# An antibody Fv against an ABM domain-containing protein

The target is an ABM domain-containing protein from Novispirillum itersonii.

Target sequence: MDPVAHAVELSTFRARAGVSPAEIETAYTRIRQEYMPRQPGVIRHDWFCRADGVWVDLLVADSLAAAHQACAGWFDHPATQALMALMEPGSPQMGFWVPGPMPEFLTGG

Starting Fv, with heavy (HC) and light (LC) chains each numbered sequentially: VH: QVQLVQSGAEVKKPGSSVKVSCKASGYTFTDYMIHWVRQAPGQGLEWMGWIYPGNGHTQYNEKFKGRVTITADKSTSTAYMELSSLRSEDTAVYYCARIPNLHFYWGQGTTVTVSS VL: DIQMTQSPSSLSASVGDRVTITCKASQNGSSAVAWYQQKPGKAPKSLISSPSSRASGVPSRFSGSGSGTDFTLTISSLQPEDFATYFCQQFGLLTTTFGQGTKVEIK

A model of the two together, with the target as the first chain:
Amino acid sequence: MDPVAHAVELSTFRARAGVSPAEIETAYTRIRQEYMPRQPGVIRHDWFCRADGVWVDLLVADSLAAAHQACAGWFDHPATQALMALMEPGSPQMGFWVPGPMPEFLTGG
Amino acid sequence: QVQLVQSGAEVKKPGSSVKVSCKASGYTFTDYMIHWVRQAPGQGLEWMGWIYPGNGHTQYNEKFKGRVTITADKSTSTAYMELSSLRSEDTAVYYCARIPNLHFYWGQGTTVTVSS
Amino acid sequence: DIQMTQSPSSLSASVGDRVTITCKASQNGSSAVAWYQQKPGKAPKSLISSPSSRASGVPSRFSGSGSGTDFTLTISSLQPEDFATYFCQQFGLLTTTFGQGTKVEIK
Repeated sequence: MDPVAHAVELSTFRARAGVSPAEIETAYTRIRQEYMPRQPGVIRHDWFCRADGVWVDLLVADSLAAAHQACAGWFDHPATQALMALMEPGSPQMGFWVPGPMPEFLTGG
Repeated sequence: QVQLVQSGAEVKKPGSSVKVSCKASGYTFTDYMIHWVRQAPGQGLEWMGWIYPGNGHTQYNEKFKGRVTITADKSTSTAYMELSSLRSEDTAVYYCARIPNLHFYWGQGTTVTVSS
Repeated sequence: DIQMTQSPSSLSASVGDRVTITCKASQNGSSAVAWYQQKPGKAPKSLISSPSSRASGVPSRFSGSGSGTDFTLTISSLQPEDFATYFCQQFGLLTTTFGQGTKVEIK
């Protein structure tokens, strides 16, 4: 698999009422320390918060299979369970992406 | 080894409530969500909701919101599902479940029969 | 909410046949898909976790594949013990949804 075949798992969510940004950061720090080092093919895992309180969770993997494998283990770990329990019901959205083909109008040359 | 052991079968009248228990063992009860799923006779599986015993947070399937309450008792490592205002359509086998390796570990099921 | 549409709802097959069952998610956002076998009066039994990983003790004739919104369970050579109902299950972050099932019957 060459570098341009990376896969991305991206999710967004809001925290439950009364959950502080610090609690979310603590949960993510625990995931980085306890979960992600054991996931083969994960290149990076980062999180971001938008000014309106939406969190973005970005996982980059060296293949779509590696991204799916990391997500398969996600539901069976104390650190990831702790984060999921802080999410506002109905808010999470999740998806998997691979590098898109070049838009046709950009390849007209 | 993870075990989820549920309370026994129940026969209930329409309009009453049922509370099913699920005793967990073999893992740290407060670390993982417990899910509840039901299956009416001859029908598919229907997710009802979860509880995270570590903080007591829940989420319910909107179909059951208002009639279902899921609770947990950390001192006994037991989760409970209570369904109120029972109707004949609530006749089903009710399961508790925990996710290992991205599939459910299922309790043995609790048959609830609602009949007049 | 992501809905899982399973097809066919039933099929008739003979021992030795190749059987293919599909599930479609209503949107691309499924974190994982699992497959279960259920026989009458019993709790579901895990077959495949994630699109392609077999559970412990599951024969190699069972395989799973798929990505995005389309997922497939294949039984390469149907055996007498494989006549059962099969369910897919989709995991979102906080919720989960089951397909309505596929009954595999003796032809």

Nothing here is measured: every structure and every effect on binding is a computed prediction.

## CDR-L1 and CDR-H2

The predicted effect of LC p.Ser31Asn on binding, judged against the starting design, is an improvement. In CDR-L1, the serine lies against Met94 on a target strand. The asparagine instead packs against His68 on a target helix and forms a hydrogen bond with it. An amide reaches farther than a serine hydroxyl and can both donate and accept hydrogen bonds, which plausibly suits a histidine partner. This mutant becomes the baseline, the design that later mutants build on and are compared with.

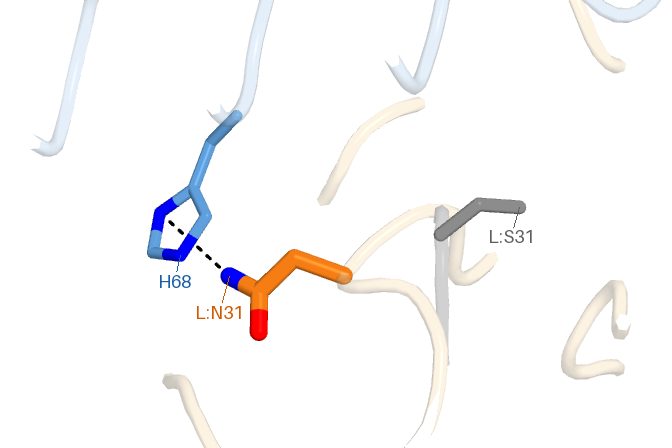
LC p.Ser31Asn beside target His68, with the old binder laid onto the new pose, the old side chain gray, the new one orange and the target blue. In every panel, a dashed line is a polar contact in that particular model; some don't hold up in repeat predictions, and the text doesn't count them.

Carrying HC p.His57Phe, the binder is expected to attach to the target about as firmly as the baseline. The CDR-H2 histidine rests on target Arg16 and hydrogen-bonds to the backbone of target Ala85. Phenylalanine cannot make that bond, but it keeps the Arg16 contact and reaches target Val19. Added nonpolar packing may offset the lost polar interaction. The baseline keeps histidine.

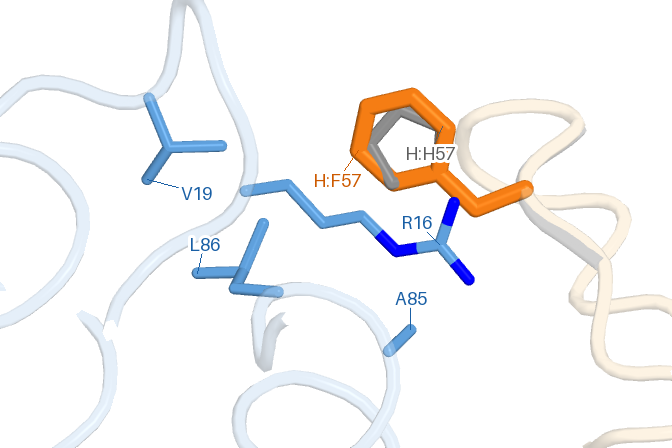
HC p.His57Phe with target Arg16, Val19, Ala85 and Leu86.

## CDR-H3 and CDR-H1

The HC p.Asn101His mutant probably binds about as well as the baseline, according to the prediction. In CDR-H3, the asparagine's backbone forms a hydrogen bond with Asp76 in a target loop. With histidine, that bond gives way to packing against target Ala72. The exchange appears to be an even one, and it is not kept.

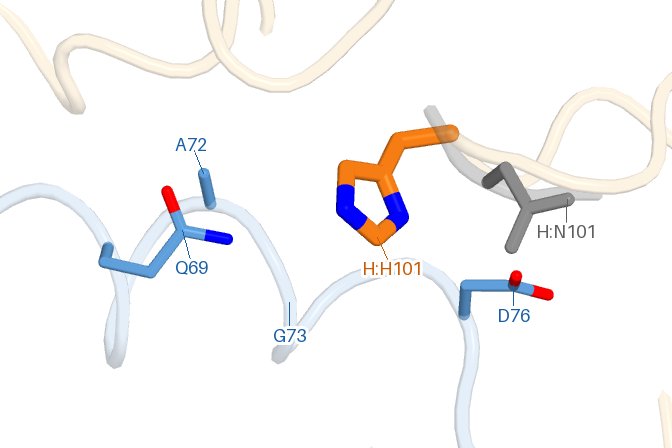
HC p.Asn101His near target Ala72, Gly73 and Asp76.

As for HC p.Ile99Leu, the modelled binder ends up binding about as well as before. Both side chains only graze target Phe75 and Asp76 from CDR-H3. Moving the branch point of a hydrophobic side chain seems to matter little when it is so loosely engaged, and isoleucine stays.

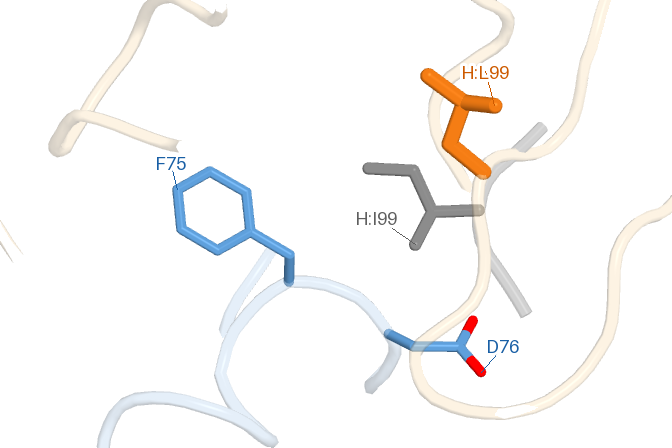
HC p.Ile99Leu facing target Phe75 and Asp76.

The HC p.Asp31Ile mutant brings no predicted gain or loss. Aspartate and isoleucine both sit against target Pro78 from CDR-H1. Elsewhere, HC His35 picks up a contact with target Phe75 while LC Ala32 loses one. A proline ring might seem to invite a hydrophobic partner, yet replacing the charge earns nothing, so the aspartate remains.

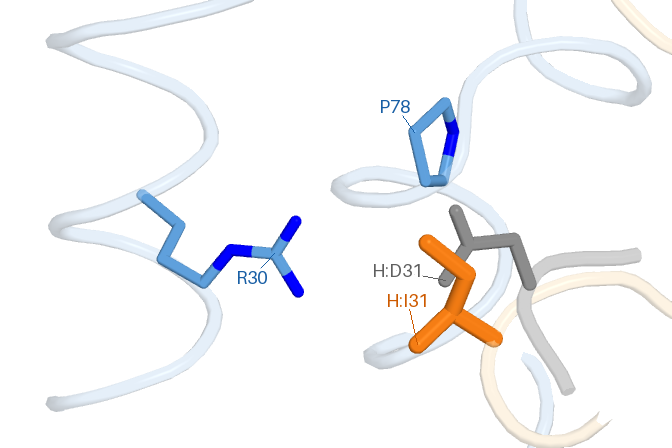
HC p.Asp31Ile with target Pro78 and Arg30.

Judged against the baseline, the computed effect of HC p.Ile99Val is neutral. Although smaller, valine packs against target Phe75 and Asp76, which isoleucine only brushes. Meanwhile LC Ser30 loses touch with target Met94, and LC Ala32 with target Phe75. Closer packing on one side may be paid for on the other. Isoleucine is retained, with neither aliphatic alternative doing better.

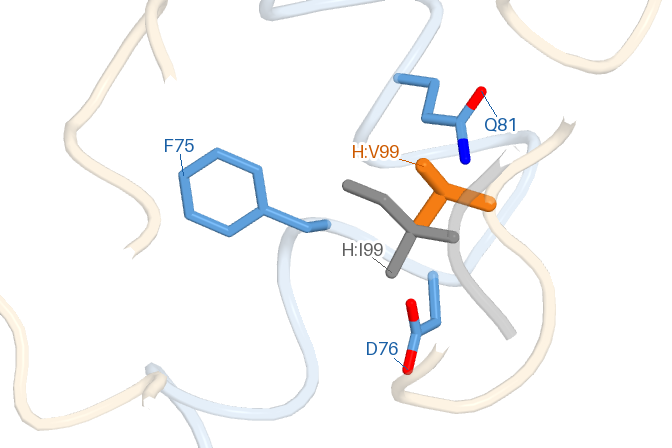
HC p.Ile99Val with target Phe75, Asp76 and Gln81.

With HC p.Tyr32His, the binder is predicted to hold the target just as firmly. In the baseline, this CDR-H1 tyrosine leans on target Pro78, and the smaller histidine ring does the same. LC Leu93 also slips away from target Gln93. Either flat ring seems an adequate partner for the proline, and the mutation is set aside.

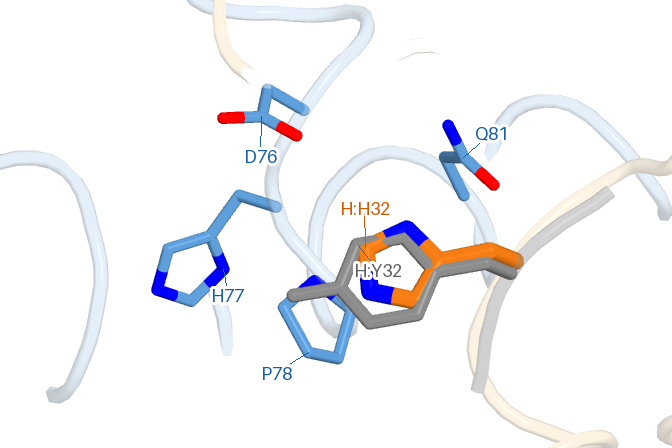
HC p.Tyr32His beside target Asp76, His77, Pro78 and Gln81.

## CDR-H2 and CDR-L3

The HC p.Trp50Asp mutant is likely, in the model, to bind far worse. The tryptophan at the base of CDR-H2 packs against Ala85 on a target helix, whereas aspartate finds no stable partner. The losses spread to the backbone hydrogen bond from HC Asn101 to target Asp76, and to the packing of LC Leu93 on target Gln93 and LC Leu94 on target Met84. Replacing a broad indole with a short, charged group probably leaves a gap and unsettles neighbouring loops. Tryptophan stays.

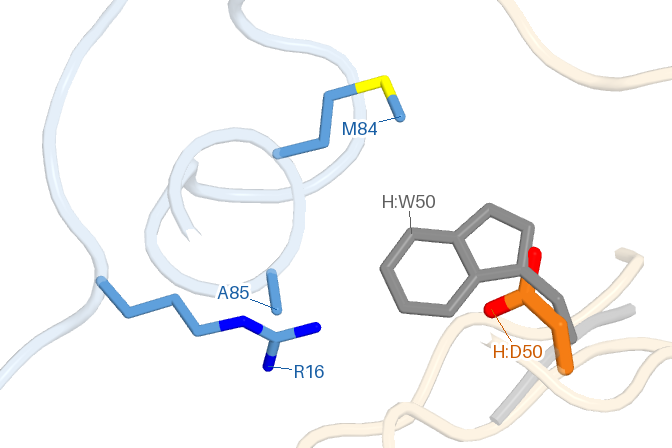
HC p.Trp50Asp with target Arg16, Met84 and Ala85.

LC p.Leu93Phe leaves predicted binding about where it was. The CDR-L3 leucine touches target Pro92, Gln93 and Met94. Phenylalanine gives up Gln93, keeps the others and extends to target Ser11, Trp74 and Met87, while LC Ser30 loses its contact with target Met94. This largely hydrophobic patch evidently has room for a ring, but wider contact brings no advantage, and leucine is kept.

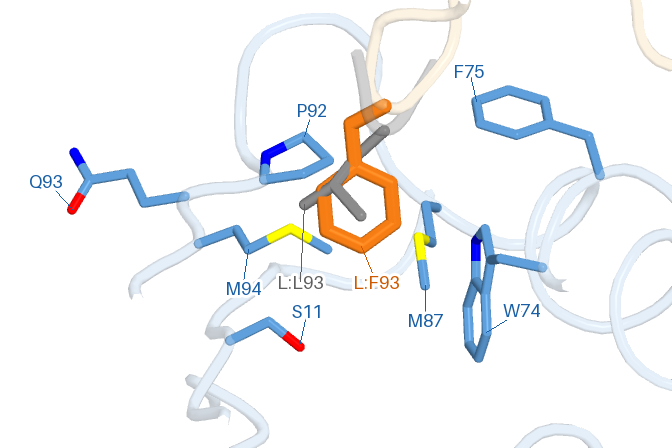
LC p.Leu93Phe among target Ser11, Trp74, Met87, Pro92, Gln93 and Met94.

The HC p.Tyr52Pro mutant is one to drop, with far worse predicted binding. From CDR-H2, the tyrosine lies along the target helix at Gln81, Ala82 and Ala85. With proline, the complex cannot be placed with confidence, so there are no new contacts to interpret. Small alanine side chains leave a surface that a ring can cover well. Proline removes that cover and restricts the backbone, and either change could be responsible.

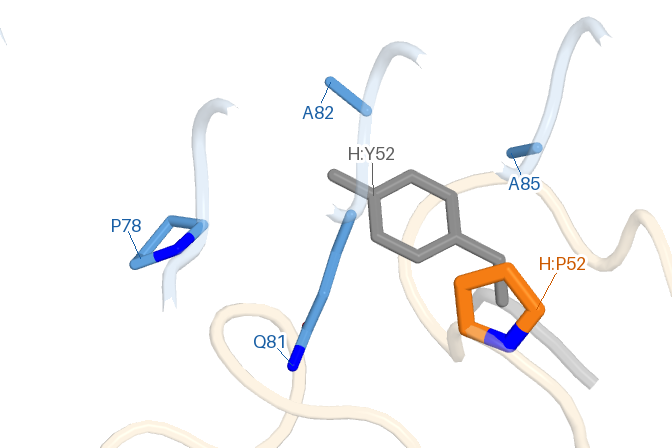
HC p.Tyr52Pro with target Pro78, Gln81, Ala82 and Ala85.

Relative to the baseline, the modelled effect of LC p.Gly92Glu is an improvement. This CDR-L3 position makes only glancing contact with target Phe75 before and after, and neighbouring LC Leu93 loses its contact with target Gln93. The contacts do not explain the gain. Replacing a flexible glycine might steady the loop, but that is conjecture. The mutation joins LC p.Ser31Asn in the new baseline.

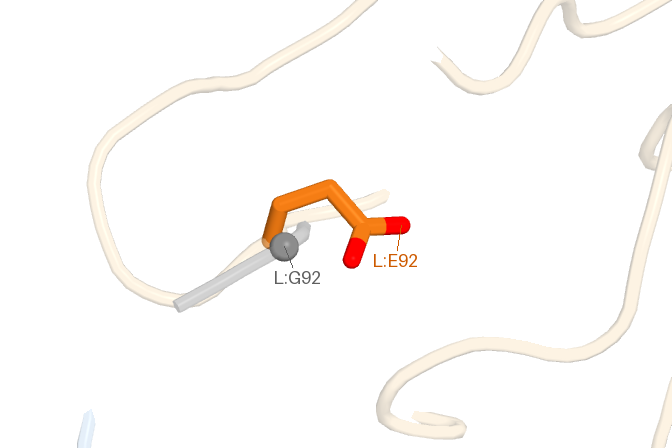
LC p.Gly92Glu, with no target residue close enough to be drawn.

Carrying HC p.Asn55Thr, the binder is expected to attach with unchanged firmness. The CDR-H2 asparagine skims target Ala85 and Leu86, and threonine skims only Ala85. Both are small polar residues at the margin of the interface, which may be why the swap matters so little. It is not carried forward.

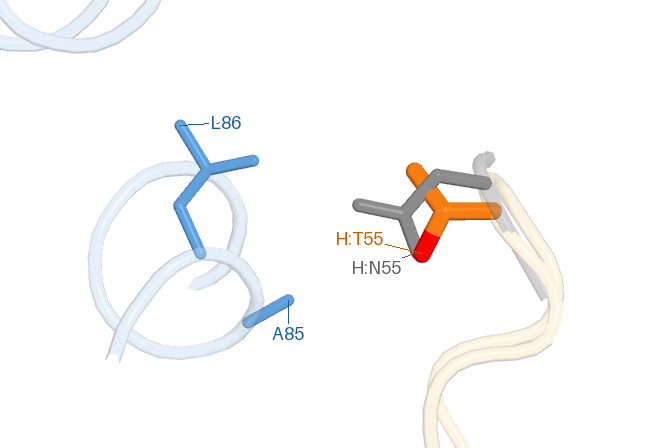
HC p.Asn55Thr near target Ala85 and Leu86.

## The loops facing target Ala72, Phe75, Asp76 and Arg16

The HC p.Asn101Tyr mutant is predicted to bind about equally well. In the current baseline, the asparagine hydrogen-bonds to the backbone of target Ala72, and tyrosine replaces that bond with packing on the same residue. As with histidine earlier, a ring appears to compensate for a lost hydrogen bond without adding more. Asparagine remains.

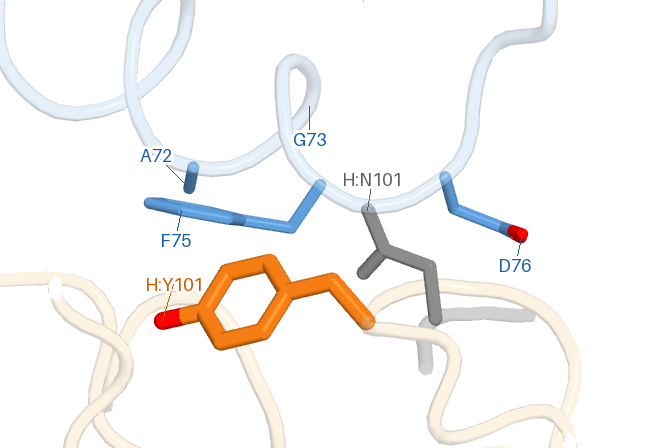
HC p.Asn101Tyr with target Ala72, Gly73, Phe75 and Asp76.

As for LC p.Ser30Arg, the binder ends up binding far worse in the prediction. The CDR-L1 serine packs against target Phe75 and Met94. Arginine keeps those contacts, adds packing on target Cys71, hydrogen-bonds to target Ser11 and makes a main-chain hydrogen bond with target Ala72. These richer contacts do not account for the decline. One possibility is that fitting a long, charged side chain into mostly nonpolar surroundings costs more than the new bonds return. The baseline keeps serine.

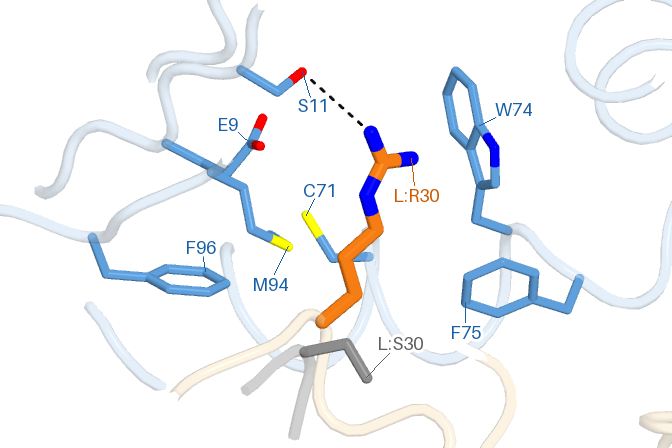
LC p.Ser30Arg among target Ser11, Cys71, Phe75 and Met94.

The HC p.Thr58Tyr mutant neither gains nor loses in computed binding. This CDR-H2 residue hydrogen-bonds to target Arg16 through its own backbone, and does so with either side chain. That probably explains the tolerance for a much larger residue. Threonine is retained.

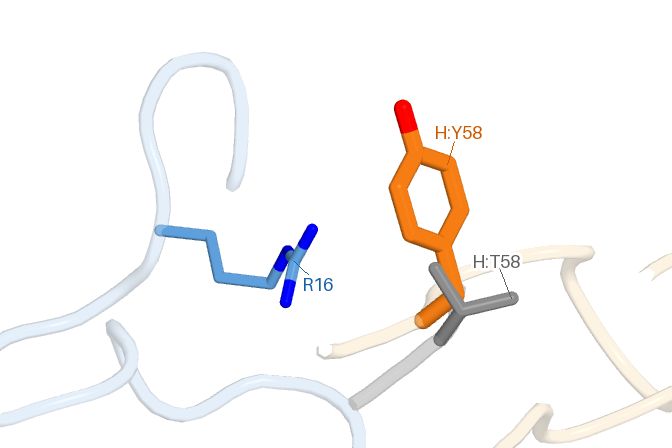
HC p.Thr58Tyr beside target Arg16.

The predicted effect of HC p.Pro100Leu, set against the baseline, is an improvement. The CDR-H3 proline packs against target Asp76, while leucine hardly reaches it. However, HC Tyr32 and HC Ile99 both come into contact with that aspartate. The benefit therefore looks indirect: releasing proline's backbone constraint may let the surrounding residues settle against the target. The mutation is kept.

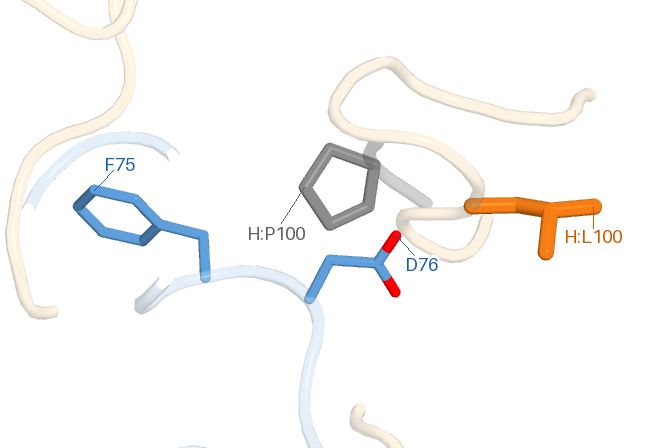
HC p.Pro100Leu with target Phe75 and Asp76.

## The interface as a whole

The best design combines LC p.Ser31Asn, LC p.Gly92Glu and HC p.Pro100Leu. It is predicted to bind far better than the starting Fv, and its interface is modelled with confidence.

Final sequence: VH: QVQLVQSGAEVKKPGSSVKVSCKASGYTFTDYMIHWVRQAPGQGLEWMGWIYPGNGHTQYNEKFKGRVTITADKSTSTAYMELSSLRSEDTAVYYCARILNLHFYWGQGTTVTVSS VL: DIQMTQSPSSLSASVGDRVTITCKASQNGSNAVAWYQQKPGKAPKSLISSPSSRASGVPSRFSGSGSGTDFTLTISSLQPEDFATYFCQQFELLTTTFGQGTKVEIK

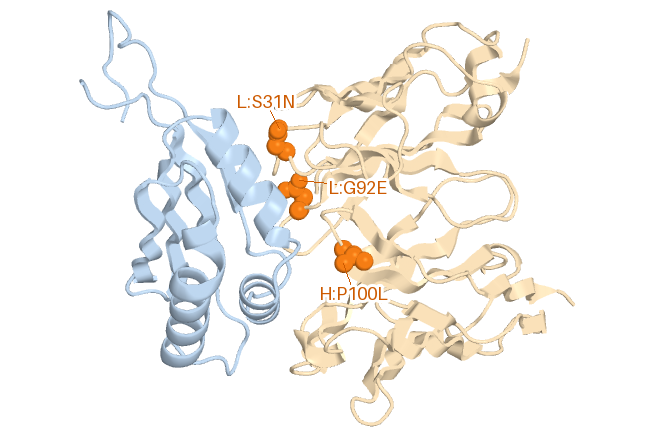
The whole final complex, with the target pale blue, the binder pale orange and the side chains that differ from the start shown as orange spheres.

The predictions favor aromatic cover for the target helix that runs from Gln81 to Ala85. HC Trp50 and Tyr52 supply it, while HC Met33 packs on target Met84 and Ala85 and hydrogen-bonds through its backbone to target Gln81. Nearby, hydrophobic LC Phe91, Leu93 and Leu94 between them meet target Phe75, Met84, Met87 and Pro92.

Polar partners sit around this packing. Target Asp76 forms a salt bridge with HC Arg98 and hydrogen bonds with the backbones of HC Asn101 and Leu102. Target Arg16 bonds to the backbone of HC Thr58. Neither Arg98 nor Leu102 is mutated here, so their importance is inferred from the structure alone. For target His68, the predictions favor the amide of LC Asn31 over serine. They also prefer glutamate to glycine at LC 92 and leucine to proline at HC 100, possibly for reasons of loop shape.

HC positions 31, 32, 55, 57, 58, 99 and 101, along with LC 93, tolerate the replacements tried without predicted benefit. The changes to avoid are aspartate at HC 50, proline at HC 52 and arginine at LC 30, where the predictions favor the small serine even though it touches less of the target.